Nanobody substitutions against UPF0102 protein LKD31_03860

The target is UPF0102 protein LKD31_03860 from Eubacteriales.

Target sequence: MPNTGSGRLGEQLTAEYLEEKGYEIVERNFKCRFGEIDVIAQNDRYLAFVEVKTRSADGLSHPFEAITPSKRAKVIKTAQYYLINHETNLQPRFDAAAVFTENGALVKIEYLENAFY

Starting nanobody, numbered sequentially along its chain: EVQLVESGGGLVQAGGSLRLSCAASGFNVSSSLMGWYRQAPGKQRVVVASISISGTTTYPDSVKGRFTISRDNAKNTVYLQMNSLKPEDTAVYYCAKLKQDINDYEHWGQGTQVTVSS

Computed backbone of the complex, before any changes:
């Protein structure tokens, strides 16, 4: 189910992509005082913290260019907070998903593992 | 090898209906983002329907309520049901396997002509 505050369709489509790749979705829109993580997913090796950006396909720049050093730092700190409260032996990983639409219709997804660290 | 073969195009009167088919090989439509695009003479190719891996459909307003994308996973086939056709729907219609990963690329069929007469 989509959540408020983060392109609902884009997050839903990213979760579907991850599930098809064998991930379990463990959290959506995790929030704390340091920030928010759009999707948290895991498989038997990785705990992925995923930033989702939805953009019109005719936009001027690639959505991943919007993941600034400041945004990266906030996501990392939010993930550290999550890990304090959720013990795991899985390797943390920071991923990005770009979801592209034209006139409200999905046209592609670009998913990048290890997008930042 | 990914192949997409469209069929079902033709000449139809305004107000009529047509069902396009897209037979896929080299991948499973059930695990793919799929779409239909159209290109009118002198215009850019534009999306008219998309279906996600879970079956969520999306449409631009210009065709919403008139066009329906669906799939038959057993036949590895995607469909476009087009109702209440208008002359402005005249175009070559393309089936597409949409990009799902940064290292992926989209694939297109050869297209099928739809002509709507007034």
């Amino acid at each position: 189910m989509p959540n408020t505050g983060s392109g609902r369709l884009g997050e839903q489509l990213t979760a579907e992509y991850l599930e098809e790749k064998g991930y379990e979705i463990v959290e959506r829109n995790f929030k704390c005082r340091f920030g928010e993580i759009d999707v948290i997913a895991q498989n038997d090796r990785y705990l992925a913290f995923v930033e989702v950006k939805t953009r019109s396909a005719d936009g001027l720049s690639h959505p991943f260019e919007a993941i600034t050093p400041s945004k990266r730092a906030k996501v990392i700190k939010t993930a550290q907070y999550y890990l304090i409260n959720h013990e795991t032996n899985l390797q943390p990983r920071f991923d990005a998903a770009a979801v592209f639409t034209e006139n409200g219709a999905l046209v592609k997804i670009e998913y990048l593992e290890n997008a930042f660290y | 090898e990914v192949q997409l073969v469209e069929s079902g195009g033709g000449l139809v009167q305004a107000g009529g209906s047509l069902r396009l088919s897209c037979a896929a090989s080299g991948f499973n439509v059930s695990s793919s983002l799929m779409g239909w695009y159209r290109q009118a003479p002198g215009k850019q190719r534009v999306v008219v329907a998309s279906i996600s891996i879970s079956g969520t459909t999306t449409y631009p307003d210009s065709v919403k309520g008139r066009f329906t994308i669906s799939r038959d996973n057993a036949k590895n086939t995607v469909y476009l049901q087009m109702n209440s056709l208008k002359p402005e729907d005249t175009a070559v219609y393309y089936c597409a396997k949409l990009k799902q990963d940064i290292n992926d690329y989209e694939h297109w069929g050869q297209g099928t002509q739809v002509t709507v007469s007034s």

All structures and binding effects described here are computed, not measured.

The modeled complex suggests that S54G/Q100L tightens binding relative to the starting design. In the binder's CDR2 loop, Gly54 hydrogen-bonds to target Glu16 through its backbone, replacing the serine's contacts. In CDR3, Leu100 keeps the glutamine's contact with target Tyr17 and also reaches target Ile109, a pair that plausibly suits a nonpolar side chain. Binder Ile102 meanwhile loses its backbone bond to target Tyr111. Neither substitution can be credited alone, and both are carried forward.

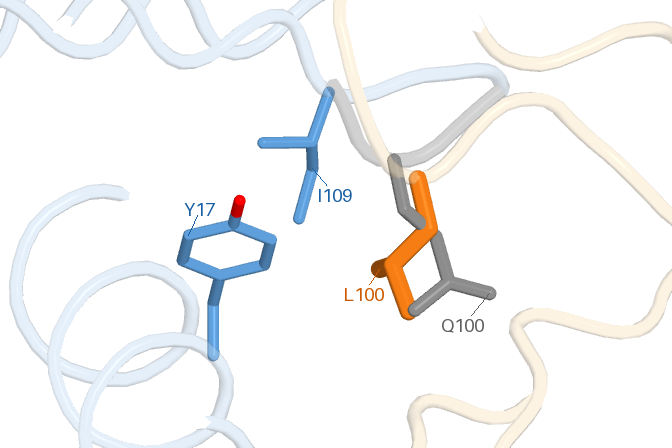
Q100L beside target Tyr17 and Ile109, with the old side chain gray, the new one orange and target residues blue. Only one of the repeated predictions is pictured each time, with dashes for its possible hydrogen bonds; only those that persist from model to model count as bonds in the text.

With T56I/K99Q/D101G, the binder may well bind more avidly than the best design so far, according to the prediction. Binder Ile56 rests against target Gln12, whereas threonine touched target Leu13 and hydrogen-bonded to Glu16. Binder Gln99 gives up a salt bridge to target Glu110, and binder Gly101 a hydrogen bond to target Tyr17, yet both keep their backbone bonds with target Ile109. These contacts do not explain the gain, but suggest that the lost polar interactions are dispensable. All three substitutions are kept.

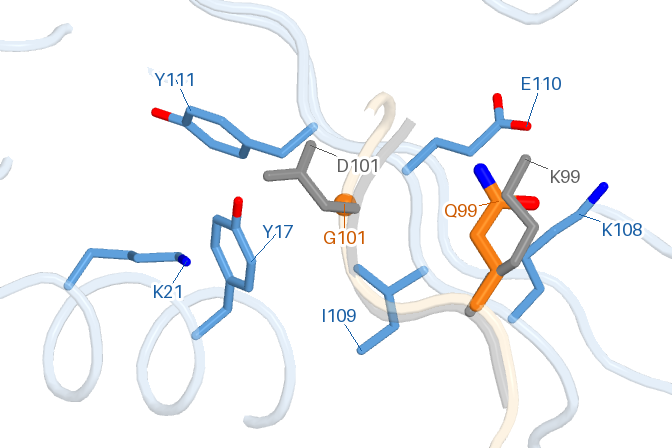
K99Q and D101G near target Tyr17, Lys108, Ile109 and Glu110.

Predicted binding strength for the I53L variant is higher than for the best design so far. Isoleucine at this CDR2 position touches target Glu20, while leucine also reaches Glu16, a turn away on the same helix. The two side chains are equal in size, so shape is the likely reason: leucine may lie better along the carbon portions of the glutamates. I53L is carried forward.

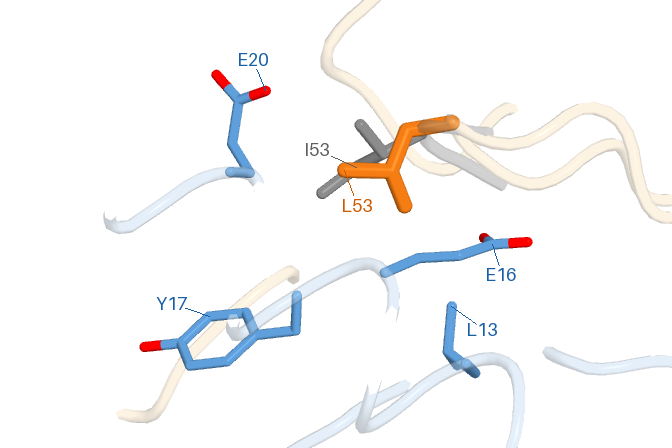
I53L near target Leu13, Glu16, Tyr17 and Glu20.

The modeled interaction of the L53E/Q99W variant loses much strength against the best design so far. No reliable binding geometry emerges, so there are no new contacts to read. Binder Glu53 might be repelled by target Glu16 and Glu20, and tryptophan might disturb the backbone pairing with target Ile109. Both are dropped.

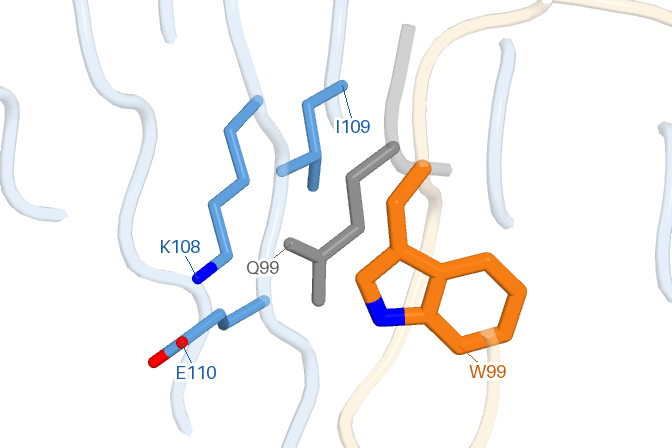
Q99W near target Lys108, Ile109 and Glu110.

With L53R/G55N in place, the target is predicted to be engaged far worse than by the best design so far. Binder Arg53 forms a salt bridge with target Glu20 and a hydrogen bond to the backbone of target Glu16. Binder Asn55 makes no lasting contact, where glycine grazed that same Glu16. The contacts leave the loss unexplained, and either substitution could be responsible. An added salt bridge does not ensure a better design.

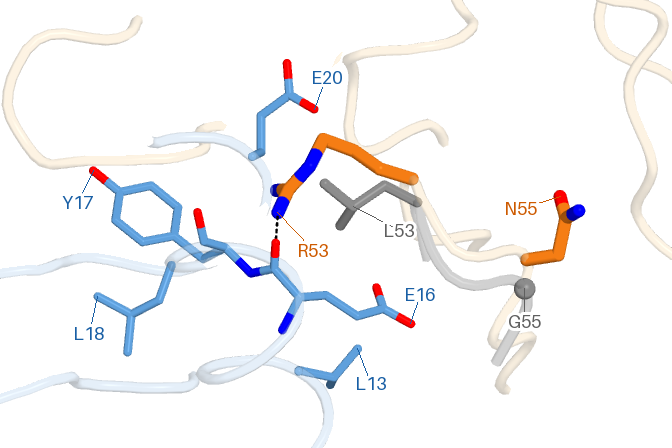
L53R and G55N near target Glu16, Tyr17 and Glu20.

The binder with I56Q/L98K/Q99T is a much weaker predicted hit than the best design so far. Binder Gln56 touches target Leu9 and Gln12 instead of Gln12 and Glu16. In CDR3, Lys98 still meets target Val107 but brings a charge to a nonpolar contact, and Thr99 loses both the contact with target Lys108 and the backbone bond to Ile109. Either CDR3 change could be costly, though neither is isolated.

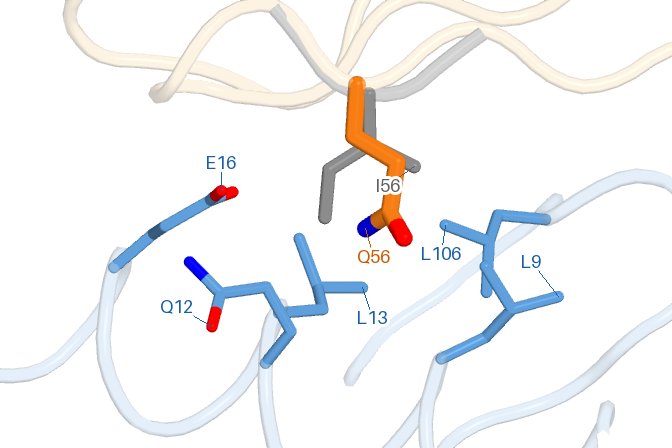
I56Q near target Leu9, Gln12 and Glu16.

The modeled complex suggests that G54N leaves binding about level with the best design so far. Binder Asn54 keeps the backbone hydrogen bond to target Glu16 and adds some packing there. A backbone bond needs no particular side chain, which may explain the tolerance. With no clear gain, the binder keeps Gly54.

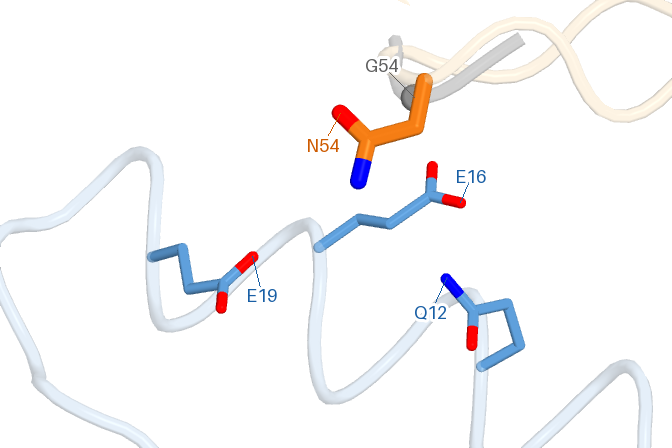
G54N near target Gln12, Glu16 and Glu19.

With L33N/S50R, the binder is expected to bind far less avidly than the best design so far, and its placement becomes uncertain. Before the change, Leu33 in CDR1 lies against target Leu106, Val107 and Lys108, while Ser50 in CDR2 hydrogen-bonds to the backbone of target Leu106. Asparagine probably weakens the nonpolar contact, and arginine may not fit where serine does.

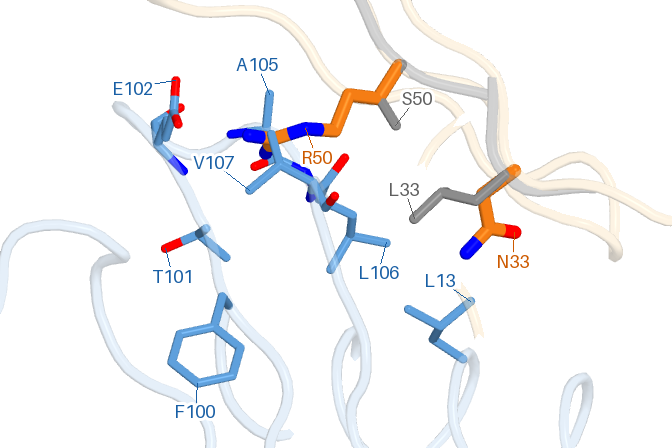
L33N and S50R laid onto the earlier design's pose, near target Ala105, Leu106 and Val107.

Computed binding strength for the G101M variant is far lower than for the best design so far. Binder Met101 retains the backbone bond with target Ile109 and gains a contact with target Tyr17, but binder Leu100 loses its own contact with that ring. Methionine seems to displace a useful neighbor, so a new contact has to be weighed against what it disturbs.

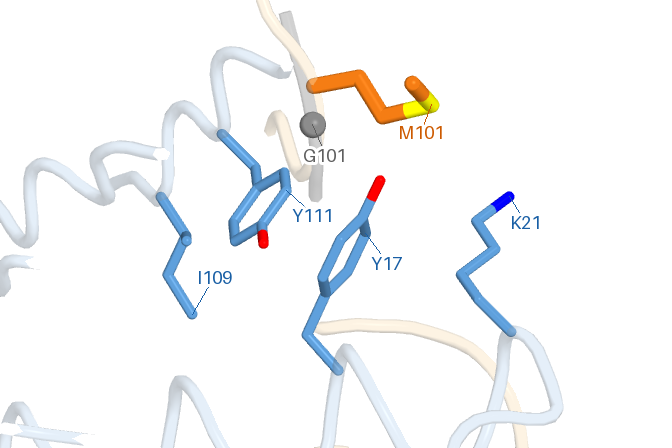
G101M near target Tyr17, Lys21, Ile109 and Tyr111.

The predicted interaction of the S52H variant is much weaker than that of the best design so far. Like serine, histidine at this CDR2 position hydrogen-bonds to target Glu16, and it also presses against target Leu13 and Glu16. No lost contact accounts for the result. The ring may crowd a space better suited to a small hydroxyl.

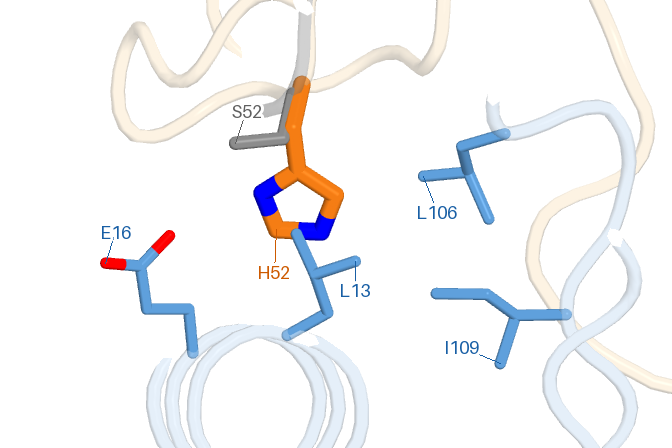
S52H near target Leu13, Glu16, Leu106 and Ile109.

With S50F/Q99N/I102W in place, modeled engagement is far worse than for the best design so far, and no dependable complex forms. Binder Phe50 lacks the hydroxyl for bonding to the backbone of target Leu106. In CDR3, Asn99 shortens the side chain that meets target Lys108, and Trp102 adds bulk where isoleucine only brushes target Ile109 through Tyr111. Their effects cannot be separated here.

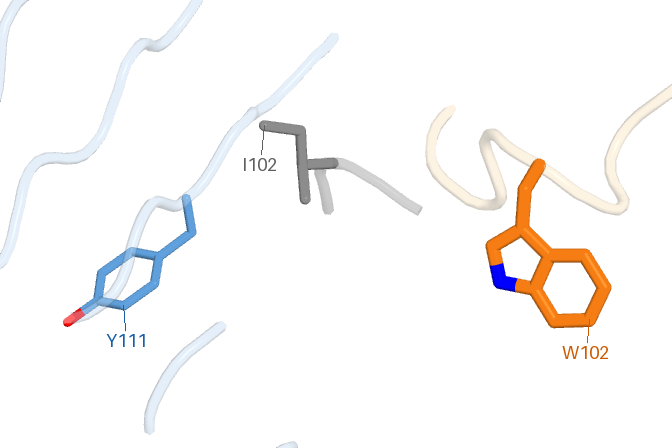
I102W laid onto the earlier design's pose, near target Tyr111.

The binder with S50L is a far weaker computed hit than the best design so far. This substitution alone is enough to leave the binding geometry unresolved. Binder Ser50 sits close enough to hydrogen-bond to the backbone of target Leu106, so leucine probably both removes that bond and obstructs the approach to the strand.

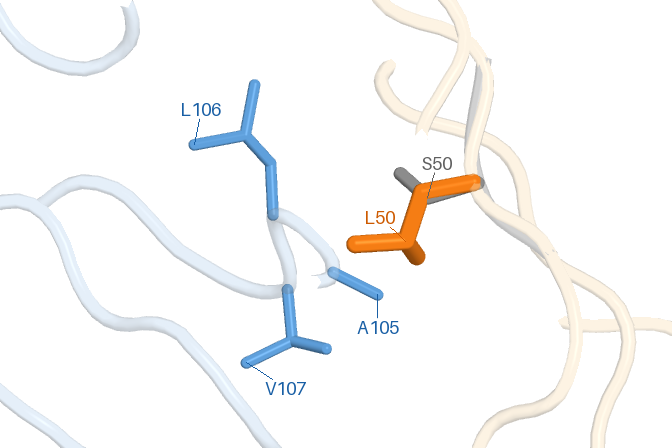
S50L laid onto the earlier design's pose, near target Ala105, Leu106 and Val107.

The modeled complex suggests that Q99D greatly loosens binding versus the best design so far. Binder Asp99 still touches target Lys108 but loses the backbone bond to target Ile109. Binder Leu100 also leaves that isoleucine, and binder Leu53 leaves target Glu16. Repulsion from nearby target Glu110 may shift CDR3, outweighing any attraction to the lysine.

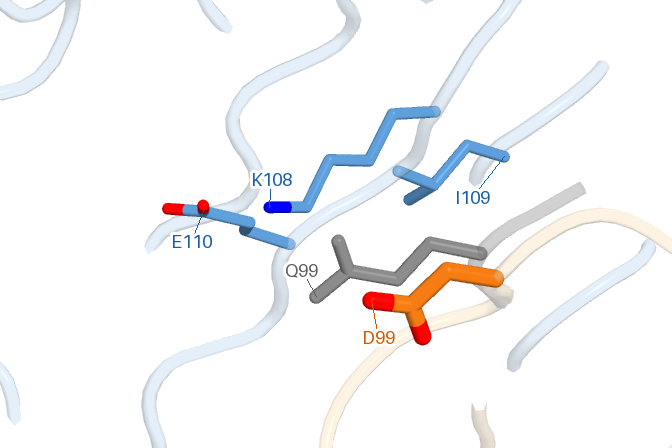
Q99D near target Lys108, Ile109 and Glu110.

With S50F/Q99Y, the binder is predicted to bind much less avidly than the best design so far, with no trustworthy placement. Losing binder Ser50 and its bond to target Leu106 could suffice, as S50L suggests. The variant therefore says little about how binder Tyr99 suits target Lys108.

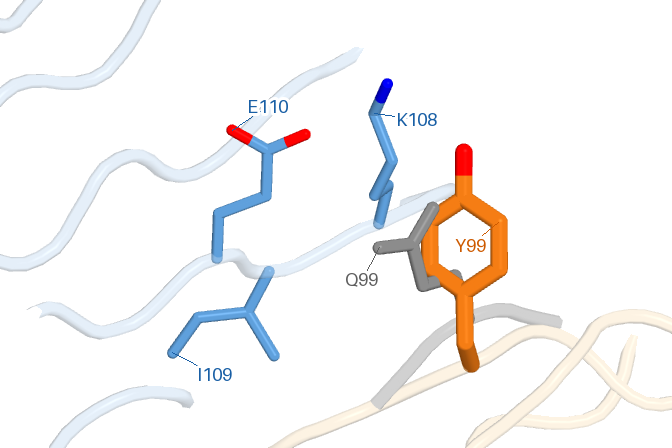
Q99Y laid onto the earlier design's pose, near target Lys108, Ile109 and Glu110.

Expected binding strength for the S52R/G101Y/I102M variant is far lower than for the best design so far. The complex is too uncertain to assign contacts. Large side chains replace binder Ser52, beside target Glu16, and binder Gly101, beside target Ile109. Crowding would fit the results for S52H and G101M, while the role of binder Met102 is unknown.

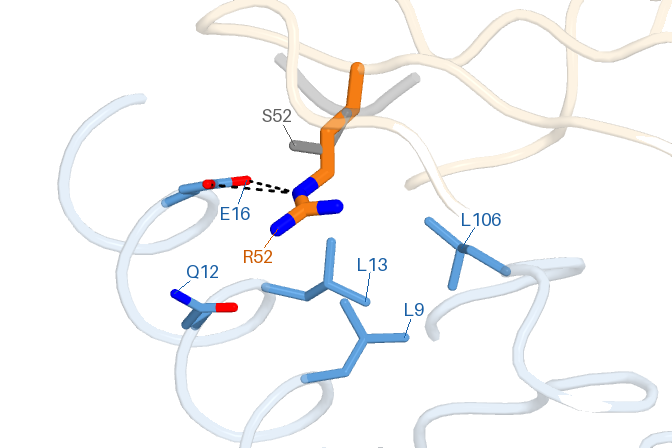
S52R near target Gln12, Leu13, Glu16 and Leu106.

The computed interaction of the S50I/I56T/T58V variant loses considerable strength against the best design so far, and the binder finds no convincing position. Binder Ser50 and Thr58 both hydrogen-bond to the backbone of target Leu106, and their replacements lack hydroxyls. Binder position 56 also reverts to threonine. Losing those bonds is a plausible cause, though the share due to T58V is unclear.

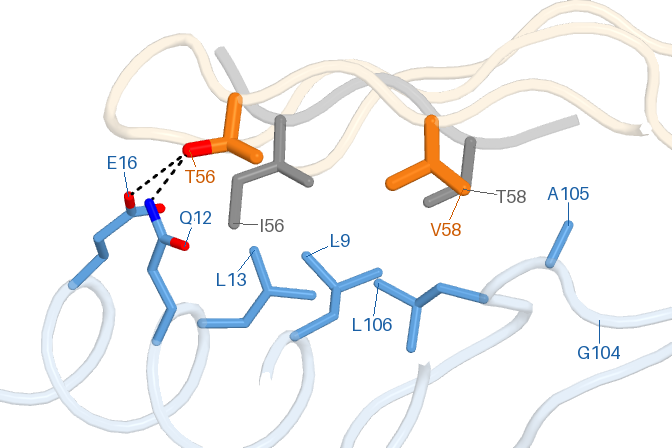
T58V and I56T near target Leu9, Gln12, Ala105 and Leu106.

With L53D/I102F in place, predicted engagement is much worse than for the best design so far. The geometry is again doubtful. As with L53E, an acidic side chain would face target Glu16 and Glu20, making repulsion plausible, but the added ring in CDR3 near target Tyr111 may also contribute.

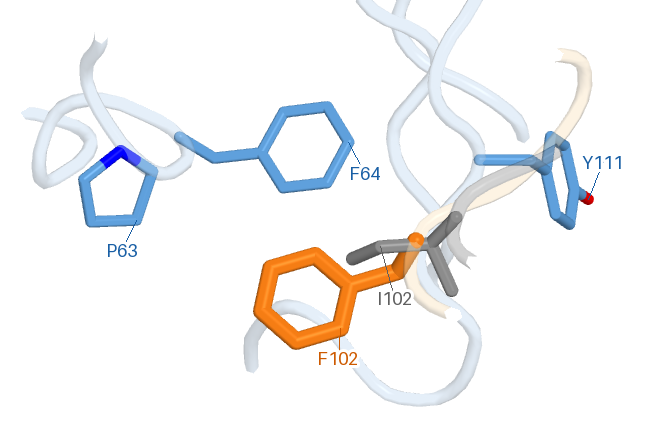
I102F near target Pro63, Phe64 and Tyr111.

The binder with S31E/G54Q is a much weaker modeled hit than the best design so far. In CDR1, Glu31 replaces serine's hydrogen bond to target Glu20 with a close approach of like charges. Binder Gln54 keeps the backbone bond to target Glu16 and adds a hydrogen bond to target Glu19. Since G54N is tolerated, S31E is the likelier cause, although it is not tested alone.

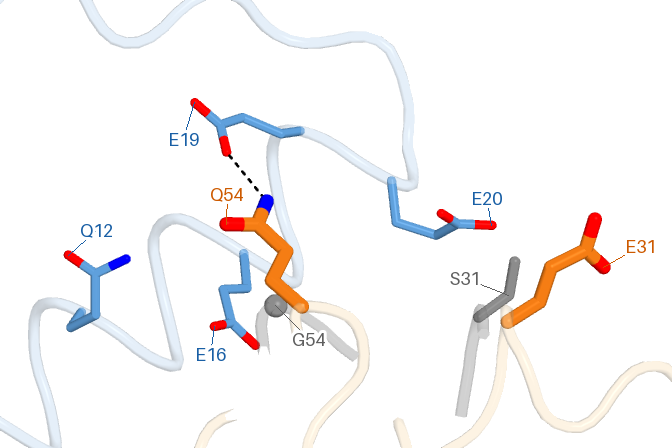
G54Q and S31E near target Glu16, Glu19 and Glu20.

The best design overall carries I53L/S54G/T56I/K99Q/Q100L/D101G. It is predicted to bind far better than the starting nanobody, and its interface is modeled with confidence.

Final sequence: EVQLVESGGGLVQAGGSLRLSCAASGFNVSSSLMGWYRQAPGKQRVVVASISLGGITTYPDSVKGRFTISRDNAKNTVYLQMNSLKPEDTAVYYCAKLQLGINDYEHWGQGTQVTVSS

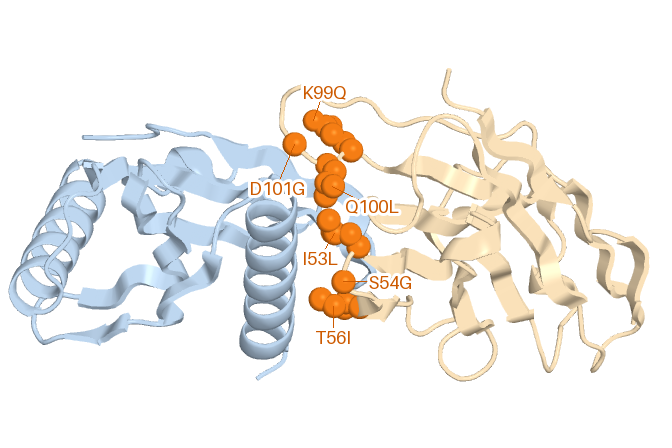
The whole final complex, with the target pale blue, the binder pale orange and side chains that differ from the start as orange spheres.

The predictions favor a binder that holds both the target strand around Leu106 to Ile109 and the helix bearing Glu16, Tyr17 and Glu20. Along the strand, they favor small hydroxyl side chains at binder positions 50 and 58 to bond with the target backbone, with nonpolar support from binder Leu33, Val47 and Leu98. In CDR3, they favor Gln99 and Gly101 pairing backbones with target Ile109, and Leu100 between them reaching target Tyr17. Along the helix, they favor serines at binder positions 31 and 52 for hydrogen bonds, leucine at 53 and isoleucine at 56 for packing, and glycine or asparagine at 54.

The clearest things to avoid, each supported by a single substitution, are bulky side chains at binder positions 50, 52 and 101 and aspartate at 99. Combined substitutions also argue, less firmly, against acidic residues at binder positions 31 and 53, which face the target's glutamates.